The target is a bacterial GDP-mannose pyrophosphatase: MEKKIRTIAALNSHNVSVNLDEVILRNGKRGERIKIIHPEAAAVIPFLSEDEILMVRQYRYALERQTLEIPAGKVDPGETAEECAARELMEETGYKAEKLDLVCTYAPAIGYSSELIHVYSAKILQQAGQGFDQREISSVEKMRLSEVWEMVKKGEIVDGKTLLSLSMLKIVGEP

The starting design is a 71-residue minibinder: SDEEEQLLMGPFMLIVEALRKRKAGNPADDAEIERNIQRAIEILRRNGNYQAAADLREAFDRREPIILEIN

The site centers on two target strands, Thr7 to Asn12 and Ser17 to Leu20, and the loop between them. The binder's first helix lies across them, while its residues 66 to 70 pair with the first strand. All structures and binding effects here are computed and would need confirming by experiment.

Problem: Binder Glu5 hydrogen-bonds to target Ser13 and Asn15, Leu8 grazes target Leu11, Phe12 covers target Ala9, Ala10, Leu11 and Val18, and Ala24 makes no steady contact. Is the predicted effect of Glu5→Tyr, Leu8→Ile, Phe12→Leu and Ala24→Gln on affinity positive, negative, or null?

Solution: Null, so the start remains the running best. The pose shifts: Tyr5 reaches target Ile36 and His38, and Ile8 packs more widely, but Leu12 loses both alanines. Gains and losses may cancel.

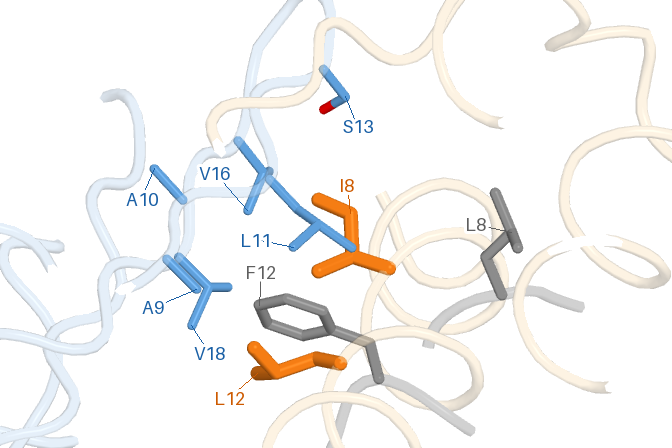
Phe12→Leu and Leu8→Ile near target Leu11 and Val18, with old side chains gray, new ones orange and target residues blue. These views use one predicted model apiece and draw its polar contacts as dashes; the text follows the consensus of the predictions, so the two can differ.

Problem: Binder Asp2 hydrogen-bonds to target Asn15. Lys23 pairs with target Glu22, rests on Glu32 and lies near the like-charged Arg6. How should the Asp2→Met, Lys23→Glu mutant rank against the running best in predicted binding?

Solution: Level with it. Met2 loses the hydrogen bond. Glu23 forms a salt bridge with target Arg6 but sits near both glutamates, apparently trading one repulsion for another.

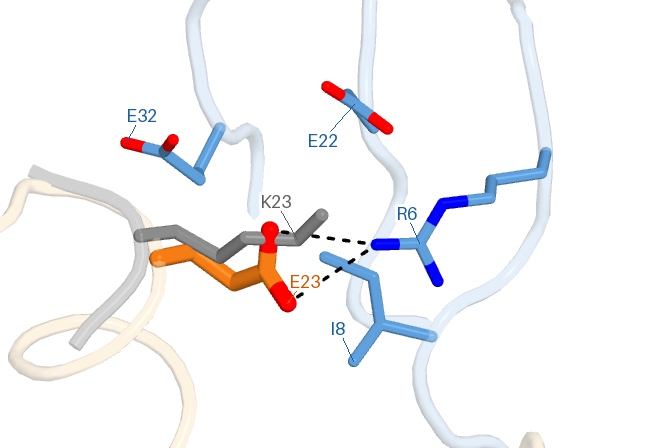
Lys23→Glu among target Arg6, Ile8, Glu22 and Glu32.

Problem: Binder Met9 packs against target Leu11 and Val18, and Ile66 makes backbone hydrogen bonds to target Ile8 and Ala10. If built, would the Met9→Gln, Ile66→Leu mutant be expected to beat the running best?

Solution: Probably not; it would fall far short, and no reliable pose emerges. A polar amide may suit that hydrophobic patch poorly, though this mutant cannot separate the two mutations.

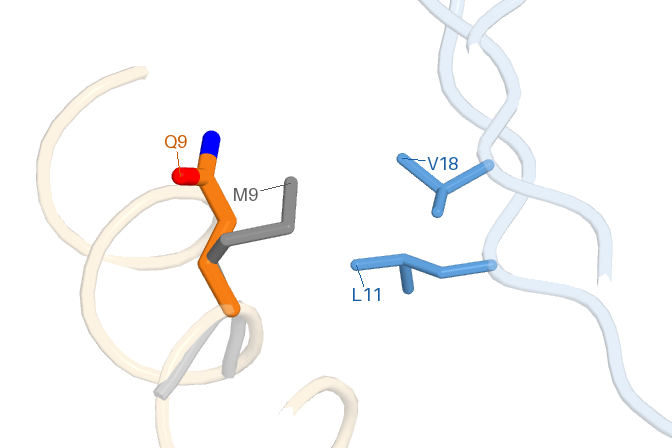
Met9→Gln, overlaid on the earlier pose, beside target Leu11 and Val18.

Problem: At those same packing and strand-pairing positions, tell me whether Met9→Arg with Ile66→Gly leaves predicted binding better or worse.

Solution: Far worse, with no dependable pose. Arginine brings charge to a nonpolar surface and glycine tends to loosen strands; either could be responsible.

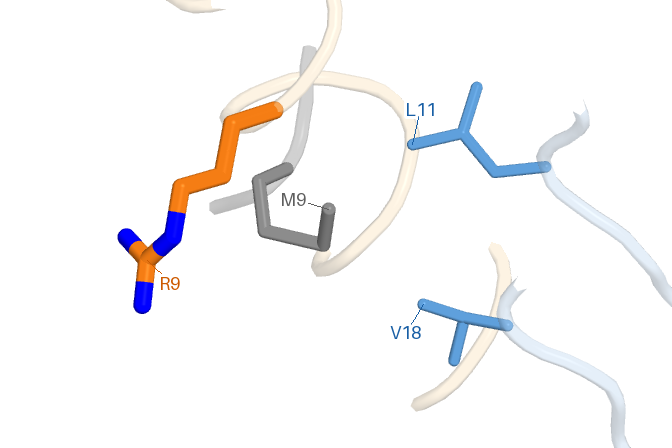
Met9→Arg, overlaid on the earlier pose, beside target Leu11 and Val18.

Problem: Binder Lys23 forms a salt bridge with target Glu22, near Arg6 and Glu32. Is the computed effect of Lys23→Tyr on affinity positive, negative, or null?

Solution: Null. Tyr23 lies against target Ile8 and Glu32, shedding both the salt bridge and the repulsion. This mixed-charge patch seems to have little preference.

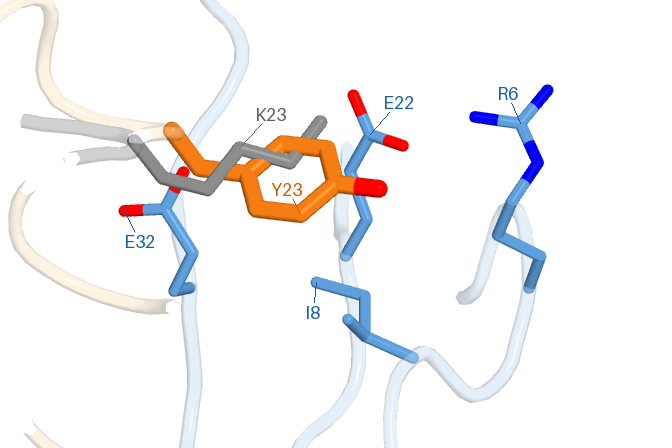
Lys23→Tyr among target Arg6, Ile8, Glu22 and Glu32.

Problem: Binder Leu68 pairs its backbone with target Ala10 and Asn12 and touches Leu11. Where should Leu68→Val rank in predicted binding?

Solution: Level with the running best. Valine keeps all these contacts, so a smaller hydrophobic side chain appears sufficient.

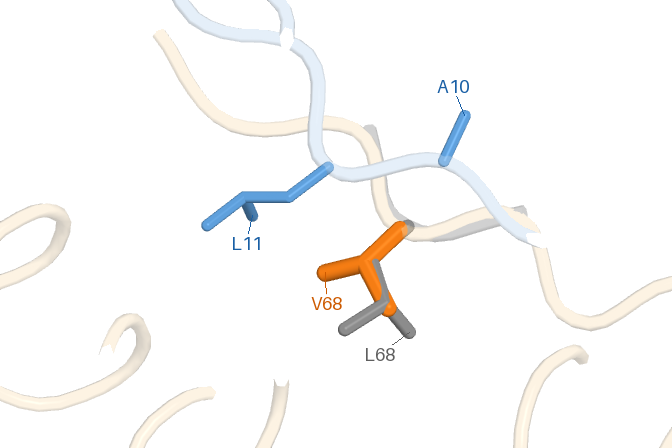
Leu68→Val beside target Ala10 and Leu11.

Problem: Binder Phe12 covers the patch around target Leu11, and Val16 meets target Leu20 and Ile34. Glu69 and Ile70 both hydrogen-bond to target Asn12, with Ile70 also touching Ser13. Would a mutant with Phe12→Met, Val16→Leu, Glu69→Arg and Ile70→Gln be expected to beat the running best?

Solution: Probably not; it would fall short. Met12 and Leu16 keep the same partners, but Arg69 loses the hydrogen bond to target Asn12 and Gln70 trades target Ser13 for Leu11. Binder Asp2 and Glu5 also lose hydrogen bonds to the target loop. These polar losses may explain the drop.

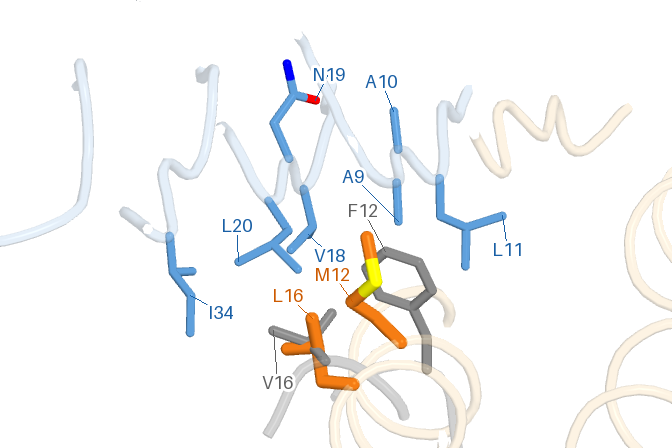
Phe12→Met and Val16→Leu against target Leu11, Val18, Leu20 and Ile34.

Problem: Binder Glu5 holds the target loop, Phe12 covers the hydrophobic patch, Ile66 pairs with the target strand and Glu69 bonds to target Asn12. Do Glu5→Arg, Phe12→Tyr, Ile66→Tyr and Glu69→Arg leave modelled binding better or worse?

Solution: Far worse, and the binder cannot be placed with confidence. Two charge reversals and a hydroxyl on the hydrophobic patch are plausible causes, none of them isolated.

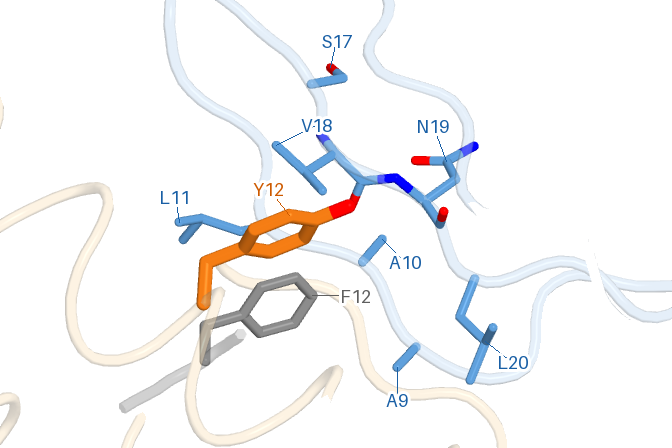
Phe12→Tyr, overlaid on the earlier pose, near target Ala9, Leu11, Val18 and Leu20.

Problem: Binder Leu8 and Leu68 touch target Leu11, the former only lightly, while Glu5 and Glu69 supply hydrogen bonds. Is the predicted effect of Glu5→Gln, Leu8→Phe, Leu68→Glu and Glu69→Tyr on affinity positive, negative, or null?

Solution: Strongly negative, without a credible pose. A carboxylate against target Leu11 is one suspect, although the other mutations could contribute.

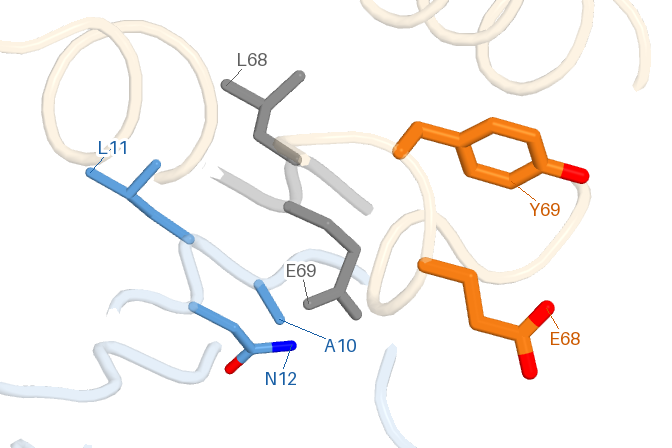
Leu68→Glu and Glu69→Tyr, overlaid on the earlier pose, beside target Ala10, Leu11 and Asn12.

Problem: Binder Ile66 bonds to target Ile8 and Ala10 through its backbone. How should Ile66→Leu alone rank in predicted binding?

Solution: Level with the running best. The backbone bonds persist, though binder Lys23 loses its salt bridge. This points to Met9→Gln as the likely trouble in the earlier pair.

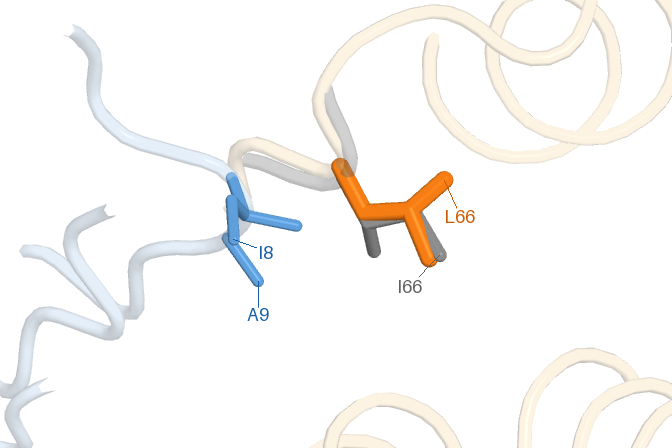
Ile66→Leu beside target Ile8 and Ala9.

Problem: Binder Gln51, in the third helix, has no steady target contact; Ile70 pairs with target Asn12 and touches Ser13. Would the Gln51→Arg, Ile70→Val mutant be expected to beat the running best?

Solution: Most likely, yes, and both mutations carry forward. Val70 keeps the same contacts and Arg51 makes no steady ones. Binder Arg20 gains a salt bridge to target Glu32, but the contacts do not show which mutation helps.

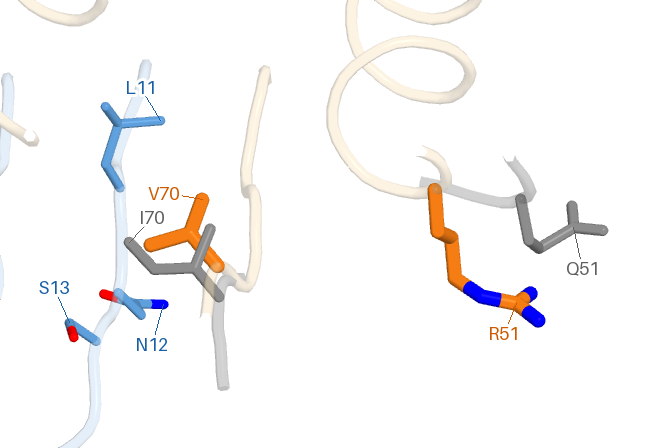
Ile70→Val and Gln51→Arg, with target Leu11, Asn12 and Ser13.

Problem: At the binder's ends, Ser1 brushes target Lys74 and Asn71 makes a backbone hydrogen bond to target Ser13. Tell me whether Ser1→Gly with Asn71→Gln leaves predicted binding better or worse.

Solution: Worse. Neither new residue holds the target steadily, and binder Leu8 slips off target Leu11. The ends may help seat the interface.

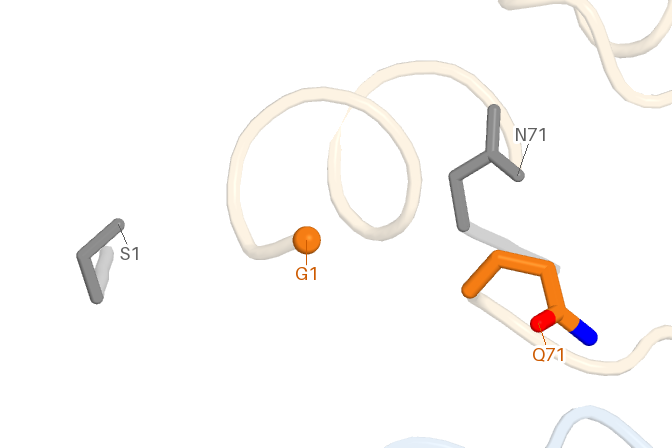
Ser1→Gly and Asn71→Gln, with the old binder overlaid on the new pose and no target residue near enough to draw.

Problem: Binder Pro65, just before the strand, only skims target Thr7 and Ile8. Is the computed effect of Pro65→His on affinity positive, negative, or null?

Solution: Positive, making this the running best. His65 packs against target Arg6 and Ile8, while binder Glu4 gains a hydrogen bond to the backbone of target Asn15. The added contact at both ends of the site probably helps.

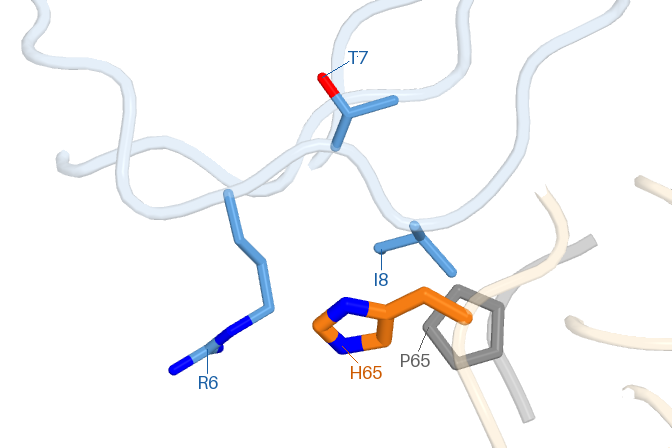
Pro65→His beside target Arg6, Thr7 and Ile8.

Problem: Binder Phe12 now spans target Leu11, Val18, Asn19, Leu20 and Ile34. Val16 touches target Leu20, His65 target Arg6 and Ile8, and Ile67 target Thr7. Where should a mutant with Phe12→Leu, Val16→Ile, His65→Pro and Ile67→Glu rank in predicted binding?

Solution: Far below the running best, with no trustworthy pose. Shrinking the central ring or charging the strand could be costly. Leu12 was tolerated in an earlier combination, so it cannot simply take the blame.

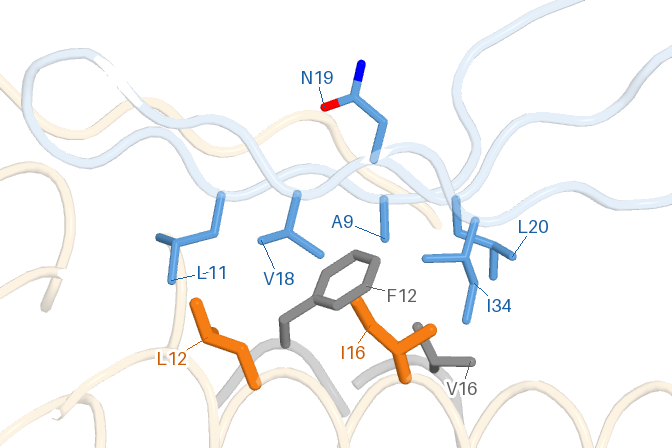
Phe12→Leu and Val16→Ile near target Leu11, Val18, Leu20 and Ile34.

Problem: Binder Gly10 has no steady target contact, Met13 touches target Ile34, Val16 target Leu20, and His65 target Arg6 and Ile8. Would Gly10→Ala, Met13→Leu, Val16→Thr and His65→Pro together be expected to beat the running best?

Solution: Most likely, yes; all four carry forward. Thr16 still meets target Leu20, but Leu13 and Pro65 give up packing. Binder Glu5 gains a salt bridge to target Lys74 and contacts with Val16 and His38. Ala10 makes no steady contact but may stabilize the helix. No mutation can be credited alone, though histidine at 65 is evidently dispensable.

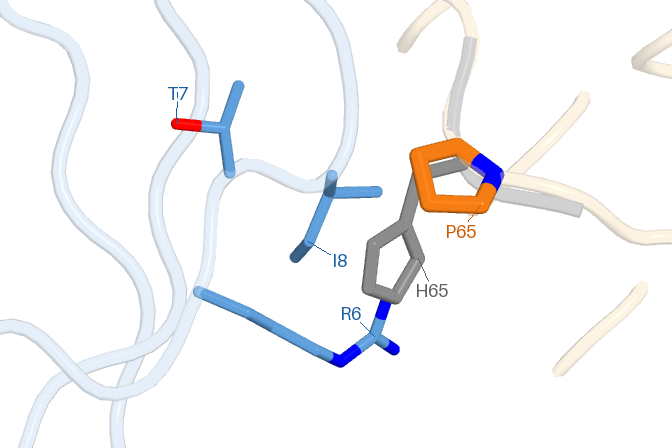
His65→Pro beside target Arg6, Thr7 and Ile8.

Problem: Binder Leu68 still pairs with target Ala10 and Asn12 and touches Leu11. In this background, does Leu68→Val leave modelled binding better or worse?

Solution: Neither; it looks about equal, and leucine stays. Valine again preserves the backbone bonds and packing, which seem to matter more than side-chain length.

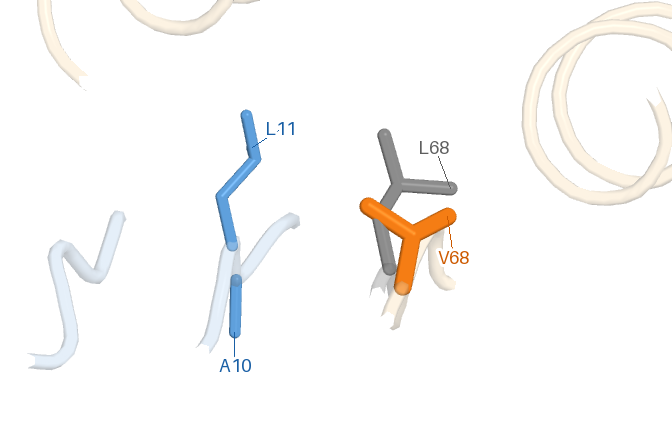
Leu68→Val next to target Ala10 and Leu11.

Problem: Binder Glu5 touches target Val16, hydrogen-bonds to His38 and forms a salt bridge with Lys74. Is the predicted effect of Glu5→Asp on affinity positive, negative, or null?

Solution: Negative. Asp5 keeps the salt bridge but loses target Val16 and His38, and binder Glu4 loses hydrogen bonds to the target loop. The charge is unchanged, so the shorter reach is the likely cause.

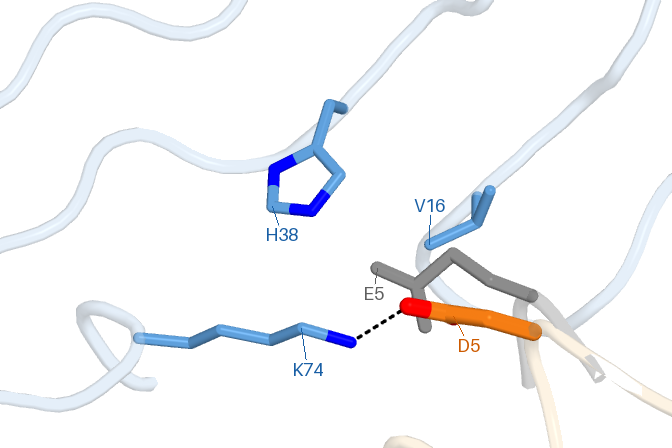
Glu5→Asp near target Val16, His38 and Lys74.

The best design overall carries Gly10→Ala, Met13→Leu, Val16→Thr, Gln51→Arg and Ile70→Val, and is predicted to bind far better than the start: SDEEEQLLMAPFLLITEALRKRKAGNPADDAEIERNIQRAIEILRRNGNYRAAADLREAFDRREPIILEVN

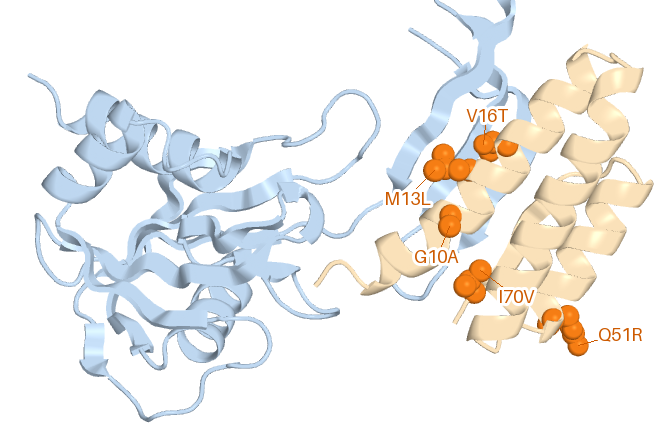
The final complex, with the target pale blue, the binder pale orange and side chains that differ from the start as orange spheres.

The predictions favor a binder strand whose residues 66, 68 and 70 pair by their backbones with target Ile8, Ala10 and Asn12. Aliphatic side chains suit these positions, and Glu69 adds a hydrogen bond to target Asn12. On the helix, binder Leu8, Pro11, Phe12 and Thr16 cover the hydrophobic surface formed by target Leu11, Val18 and Leu20, with the phenylalanine reaching Ile34. Binder Glu4 bonds to the target loop, and Glu5 needs its length to engage target His38 as well as Lys74. Position 23 appears permissive.

The predictions argue against shortening Glu5, changing both end residues together and, judging from the starting pose, placing polar side chains at binder position 9. Glycine at 66, glutamate at 67 or 68 and arginine at 69 also warrant caution, though each appears only alongside other mutations.